Engineer: A cysteine sits among aromatic residues at this site on the HigA family addiction module antidote protein from Oceanospirillaceae. The binder is a nanobody.

The target sequence is: MKSSLHLRKPEHPGRFLDRCYLKAMNINQSDLARELGISRRRINEIVNGQRAITADTALKLSYFFGTHPMIWLEKQQLWELYCVTRHRLR

The starting nanobody is: EVQLVESGGGLVQPGRSLTLSCAASGFTVSDYRMGWYRQAPGKQRELVAAIEDTYTEYADSVKGRFTISRDNAKNSIYLQMNSLRPEDTALYYCARIINKRGGTNYVWGQGTQVTVSS

Predicted starting complex, target first:
């Protein structure tokens, strides 16, 4: 059952966005959606870990929050790698 | 109760080295952009170095001499200052930095004094 490909479960980048930015700065999803020009539904899906952060969204987040844009994409890639690896170990 | 506590400042001779430490509590340093700022008497506080994930940046005046680093196990950041010059004399602050359109949100430490003099 053990494999060298077993990865620890990372945090979804959308949950990281919610925990460290939205909750920490008291920014609601509607306000973020307005500022980014993204539908509230898409923001909600991202925050709940149900939708990927795309390169376009990562760039918008980086402009709004002054982050390096790769912060978002690296977390997304780690999440995707985890999901693929978990399926292979089933 | 988010807090930042700097330490390691002191009086040193030009050309010597000093390491500043900043211990954080109430949050995880690896989740945020963290930085060192300094303020010399009569001057505005300026960014010296910042770290965000694996990305670092430095003020031109310290590039090649100073190195920012992070120790996640100790929830701390550091500033290694080599080849110190009298113009590096300042009160050095640790900061948590959240930029946002319309303003930046900072959490500041109380600062640690670095004095470079013969």

Analyst: All structures here come from a model, and the effects on binding are computed from them, not measured. Numbering runs sequentially along each chain, without an antibody scheme. Every substitution is in the nanobody and is made on the baseline, the best design so far.

Engineer: What does Asp31Ser + Glu52Thr do?

Analyst: It is predicted to impair binding severely. In the baseline, Asp31 in CDR1 forms a salt bridge with target Arg19 and rests against Phe16 and Cys20. Glu52 in CDR2 meets target Thr67 and Ile71 and hydrogen-bonds to the His68 backbone. The mutant has no reliable pose, and the two effects cannot be separated.

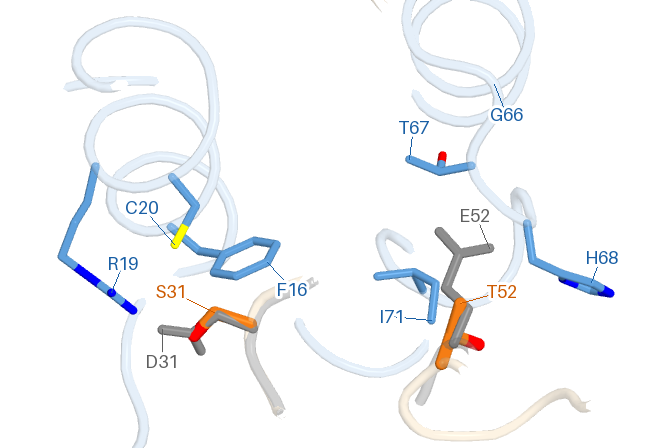
Asp31Ser + Glu52Thr on the baseline pose, with old side chains gray, new ones orange, and target residues, including Arg19 and His68, blue. Throughout, dashed lines are the polar contacts of just the one model drawn; some don't hold up in repeat predictions, and the text doesn't count them.

Engineer: And Tyr55Pro?

Analyst: Predicted binding is greatly reduced. This CDR2 tyrosine lies against target His68, Met70, Ile71 and Glu74, hydrogen-bonding to the last. The mutant cannot be placed confidently, plausibly because proline has neither the aromatic ring nor the hydroxyl.

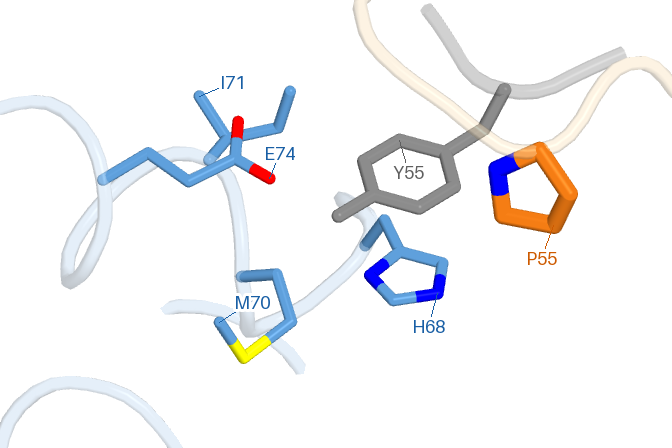
Tyr55Pro on the baseline pose, beside target His68, Met70, Ile71 and Glu74.

Engineer: How does Glu52Leu fare?

Analyst: It underperforms badly in silico, with no trustworthy pose. Leucine cannot replace glutamate's hydrogen bond to the target His68 backbone, which suggests this position needs a polar tip.

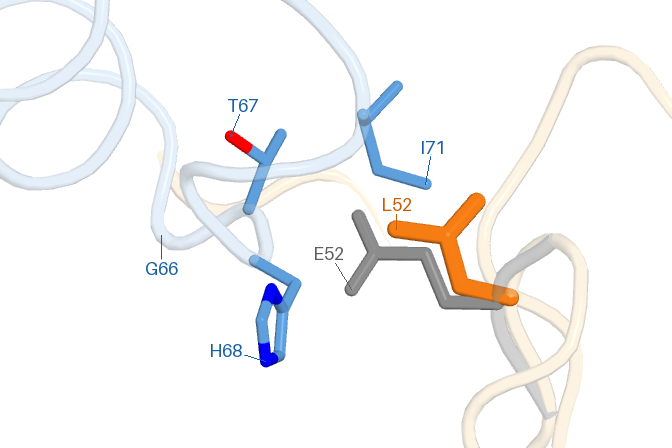
Glu52Leu on the baseline pose, near target Thr67, His68 and Ile71.

Engineer: What about Tyr55Asn?

Analyst: It is far inferior by the score, and its placement is uncertain. Asparagine can hydrogen-bond, but is probably too short to cover target Met70 and Ile71 and reach Glu74 as tyrosine does.

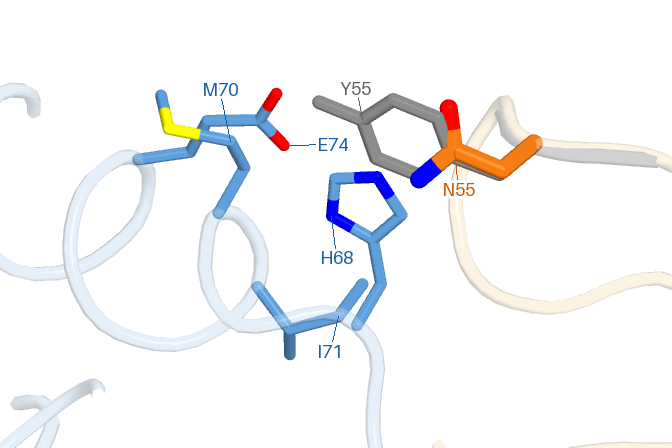
Tyr55Asn on the baseline pose, with target Met70, Ile71 and Glu74.

Engineer: Tyr55Val + Arg101Pro?

Analyst: The pair is expected to reduce affinity sharply. Baseline Arg101 in CDR3 leans on target Phe64, and their backbones share a hydrogen bond. Proline could disturb that pairing, while valine removes the tyrosine ring. No dependable pose emerges, and either could be responsible.

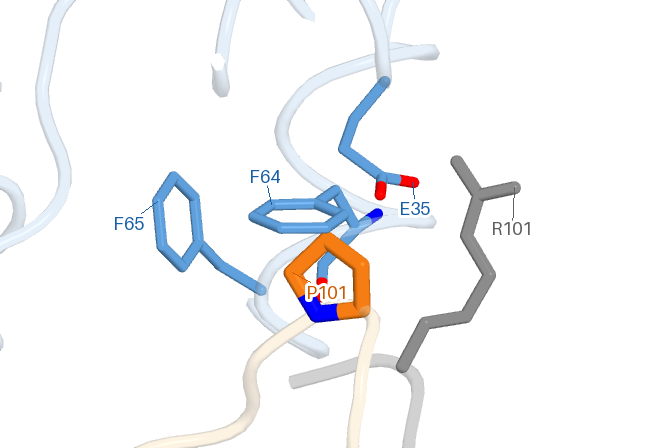
Arg101Pro on the baseline pose, near target Glu35, Phe64 and Phe65.

Engineer: What happens with Tyr32Trp + Asn99Leu?

Analyst: Predicted binding is much reduced. Tyr32 in CDR1 touches target Cys20 and hydrogen-bonds to its backbone, while Asn99 in CDR3 bonds to the backbone of target Phe65 and Gly66. Extra bulk or lost polarity might interfere, but the mutant gives no credible pose to inspect.

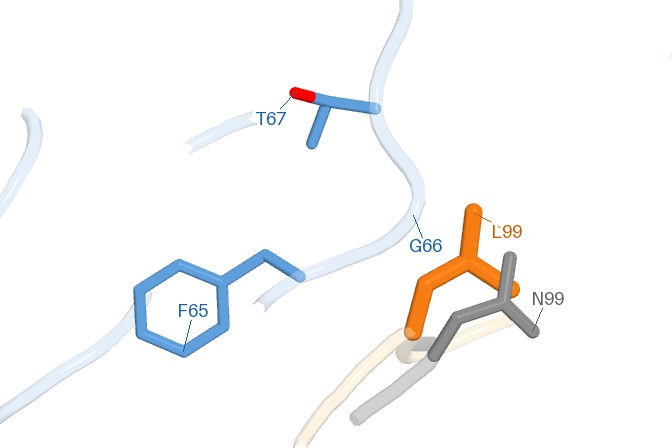
Asn99Leu on the baseline pose, beside target Phe65, Gly66 and Thr67.

Engineer: And Tyr55Lys + Asn99Tyr?

Analyst: This mutant underperforms heavily in silico and has no settled placement. Lysine might seem to suit target Glu74, but it gives up the ring, and tyrosine may crowd the target loop at Gly66. Neither effect is isolated.

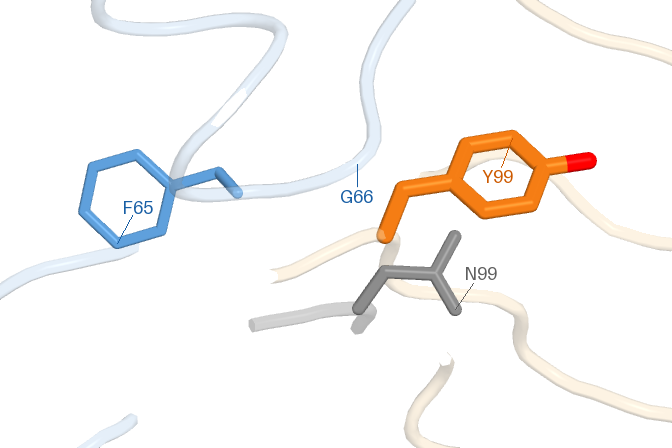
Asn99Tyr with target Phe65 and Gly66.

Engineer: What does Glu52Gln do?

Analyst: It is predicted to improve binding greatly. Glutamine stays against target Ile71 and hydrogen-bonds to Tyr21 instead of the His68 backbone. Nanobody Lys100 gains contact with target Phe65, while Asp31 loses its packing against target Phe16, and Asn99 against target Gly66. The amide keeps glutamate's length and polarity without its charge, which probably suits these hydrophobic surroundings. This becomes the baseline.

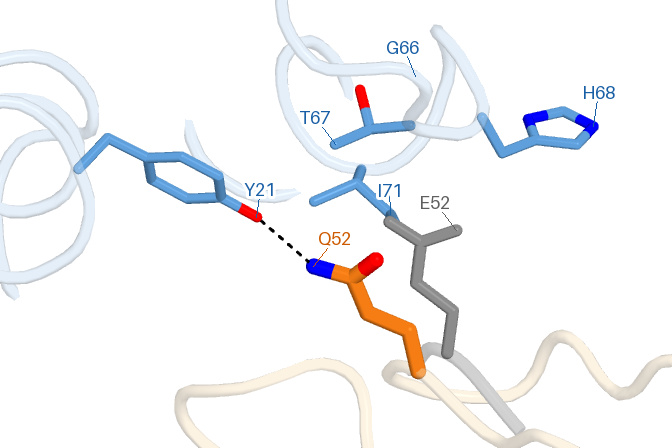
Glu52Gln among target Tyr21, Thr67, His68 and Ile71.

Engineer: How about Asp53Phe + Tyr55Thr?

Analyst: By the score, it is far inferior. Asp53 in CDR2 touches target Ile71 and sits near the like-charged Glu74. Removing that charge could help, but the mutant also adds bulk and loses the neighbouring tyrosine, and no reliable pose results.

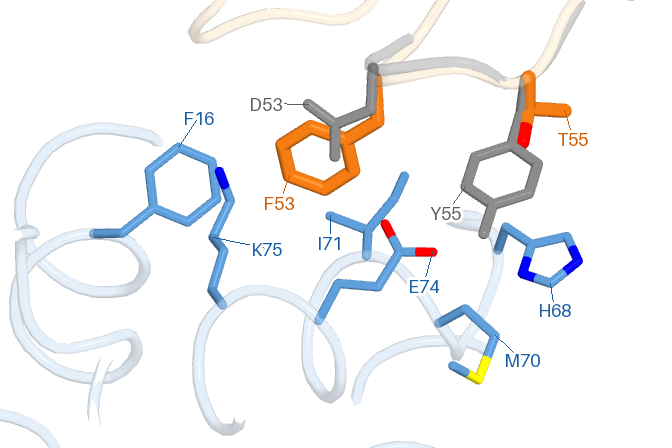
Asp53Phe + Tyr55Thr on the baseline pose, near target His68, Ile71 and Glu74.

Engineer: Lys100Tyr + Arg101Pro?

Analyst: That is expected to reduce affinity substantially. Lys100 in CDR3 lies across target Met25, Phe64 and Phe65, whereas tyrosine keeps only Met25. Proline still touches target Phe64 but loses arginine's backbone hydrogen bond there, its contact with Tyr63 and its salt bridge to Glu35. New contacts elsewhere with target Phe16 and Met25 apparently cannot compensate.

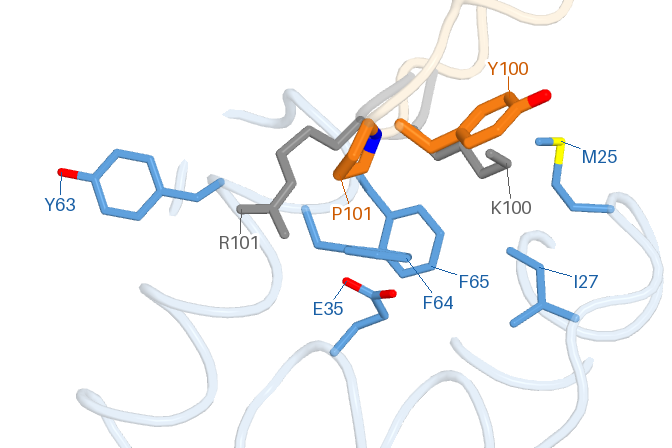
Lys100Tyr + Arg101Pro with target Met25, Glu35, Phe64 and Phe65.

Engineer: And Asp53Ser + Thr56Ile?

Analyst: Predicted binding is improved. Serine only grazes target Ile71 and Glu74, but removes a negative charge beside that glutamate, and nanobody Asp31 regains target Phe16. Position 56 in CDR2 makes no lasting contact either way. Relief of repulsion is plausible, though neither substitution appears alone. Both join the baseline.

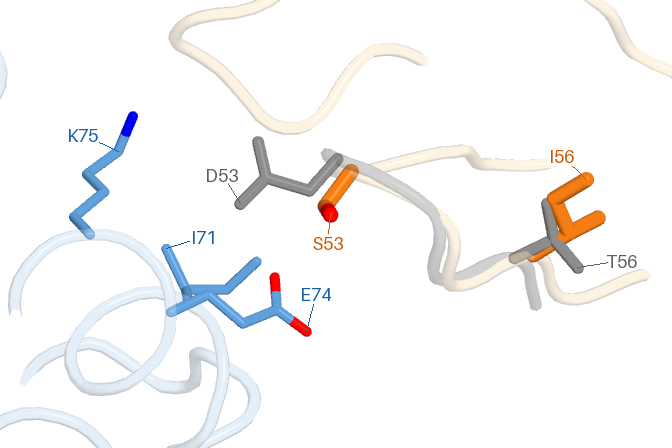
Asp53Ser + Thr56Ile with target Ile71, Glu74 and Lys75.

Engineer: What about Tyr32Val + Lys100Trp?

Analyst: It underperforms in silico by a wide margin. Valine loses tyrosine's contact with target Cys20. Tryptophan keeps target Met25 and Phe65 but trades Phe64 for Ile27, and nanobody Arg101 loses both its packing and its backbone bond with target Phe64. These losses seem to outweigh contacts gained elsewhere.

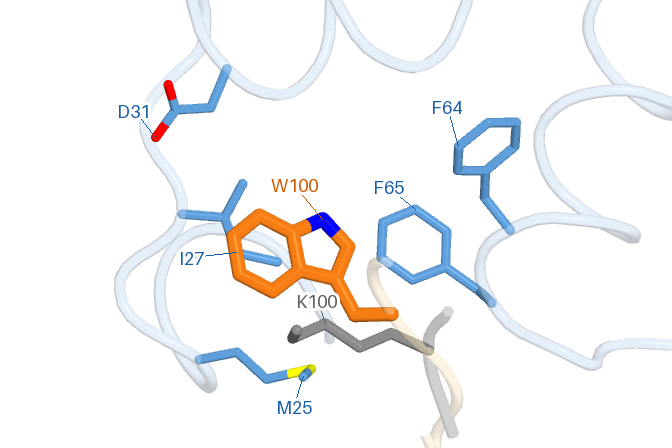
Lys100Trp among target Met25, Ile27, Phe64 and Phe65.

Engineer: How does Ile98Val + Asn99Ile fare?

Analyst: It is predicted to impair binding strongly. Ile98 in CDR3 nestles against target Tyr21 and Met25, while Asn99 now only brushes the target. Valine may be too small, or isoleucine awkward in the loop, but without a dependable pose the cause stays open.

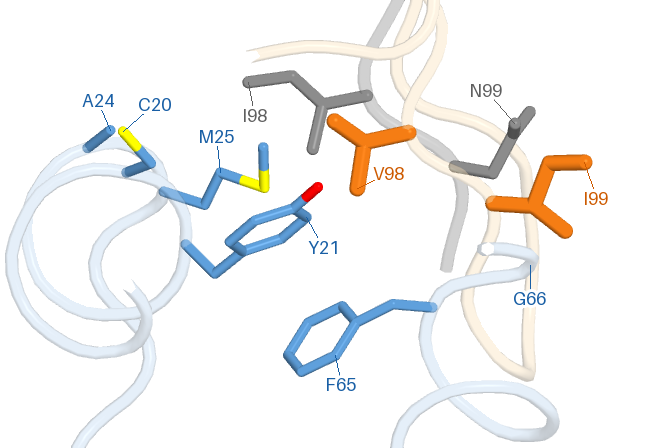
Ile98Val + Asn99Ile near target Tyr21, Met25, Phe65 and Gly66.

Engineer: Tyr55Arg + Asn99Asp?

Analyst: Predicted binding is sharply reduced. Arginine keeps target His68 but loses Ile71 and the hydrogen bond to Glu74, forming no salt bridge in exchange. Aspartate, like asparagine, makes only glancing contact, and nanobody Lys100 loses target Phe64.

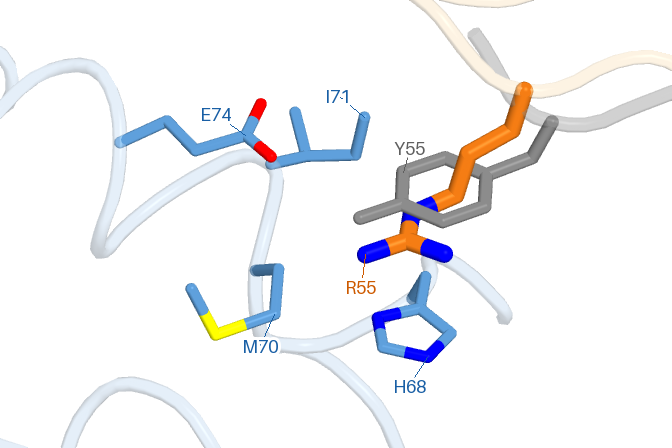
Tyr55Arg beside target His68, Met70, Ile71 and Glu74.

Engineer: And Tyr32Phe + Asn99Asp?

Analyst: Predicted binding is essentially unchanged, so the baseline stays. Phenylalanine rests on target Cys20 as tyrosine does, suggesting the hydroxyl is dispensable, and position 99 remains peripheral. Since aspartate seems tolerated here, Tyr55Arg is the likelier cause of the previous loss.

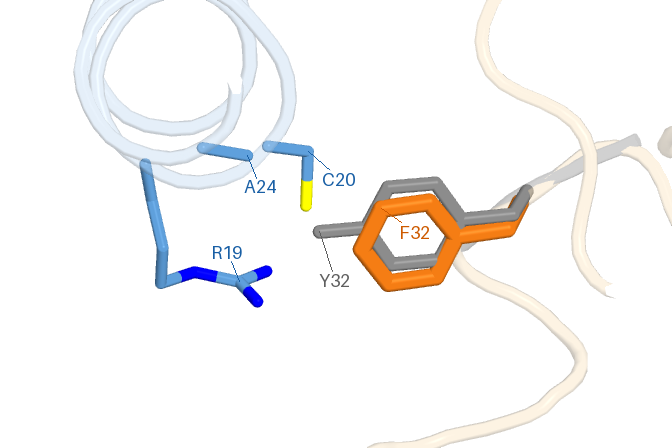
Tyr32Phe with target Arg19, Cys20 and Ala24.

Engineer: What does Ile98Leu + Asn99Ser do?

Analyst: It outperforms the baseline in silico. Leucine meets target Tyr21 and Met25 just as isoleucine does, and serine only skims target Met25, Phe64 and Phe65. The contacts do not explain the gain or assign it to either substitution. Both are carried forward.

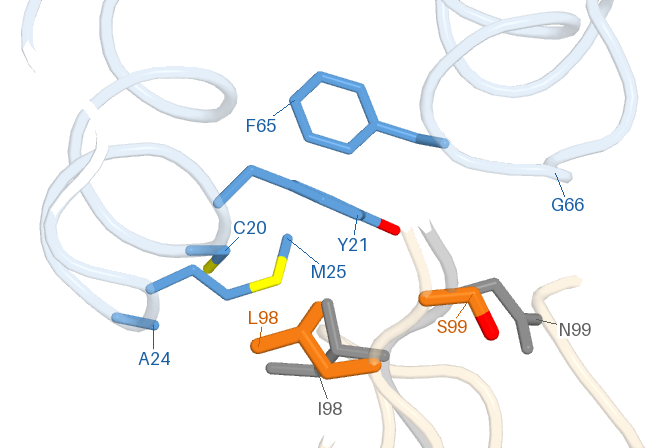
Ile98Leu + Asn99Ser near target Tyr21, Met25 and Phe65.

Engineer: How about Asp31Trp + Gln52Trp?

Analyst: It is far inferior by the score and cannot be positioned reliably. It removes the side chains that form the salt bridge to target Arg19 and the hydrogen bond to target Tyr21, and the large rings may also clash.

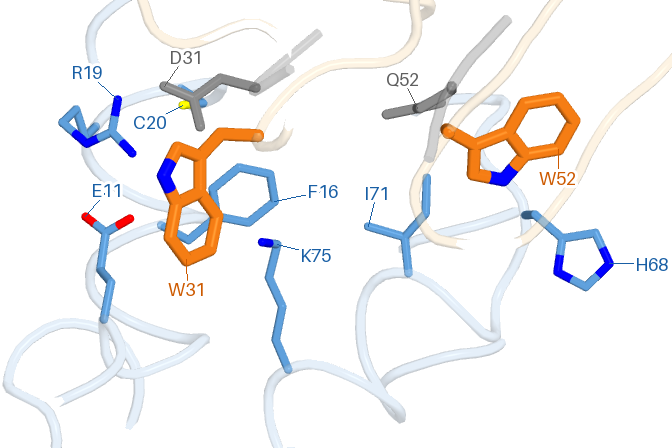
Asp31Trp + Gln52Trp with target Phe16, Arg19, Cys20 and Ile71.

Engineer: Which design ranks highest overall?

Analyst: The one carrying Glu52Gln + Asp53Ser + Thr56Ile + Ile98Leu + Asn99Ser. It is far superior to the start by the score, and its interface is predicted with confidence.

Its sequence is: EVQLVESGGGLVQPGRSLTLSCAASGFTVSDYRMGWYRQAPGKQRELVAAIQSTYIEYADSVKGRFTISRDNAKNSIYLQMNSLRPEDTALYYCARILSKRGGTNYVWGQGTQVTVSS

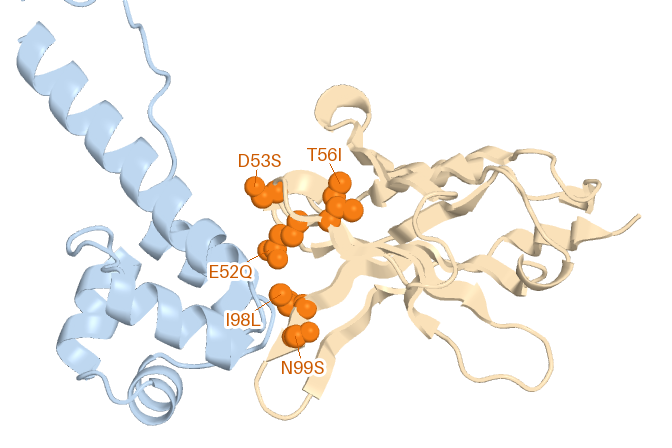
The whole final complex, with the target pale blue, the nanobody pale orange and side chains that differ from the start as orange spheres.

Engineer: So what does this target want from a binder?

Analyst: In CDR1, the predictions favor Asp31 opposite target Arg19, and a tyrosine or phenylalanine at 32 against target Cys20. In CDR2, they favor neutral, polar Gln52 bonding to target Tyr21, and Tyr55 covering target His68, Met70 and Ile71 while bonding to Glu74. A small, uncharged residue at 53 looks suitable, though that evidence comes from paired substitutions.

In CDR3, also judged from pairs, they favor an aliphatic side chain such as Leu98 against target Tyr21 and Met25, followed by a small polar residue. The long, flexible Lys100 spans target Met25, Ile27, Phe64 and Phe65, and Arg101 pairs with target Glu35 and the Phe64 backbone.

The predictions argue against replacing Tyr55, and against leucine or a negative charge at 52. With less certainty about individual blame, they also disfavor proline at 101, large hydrophobic residues at 99, aromatic rings at 100, and tryptophan at 31, 32 or 52.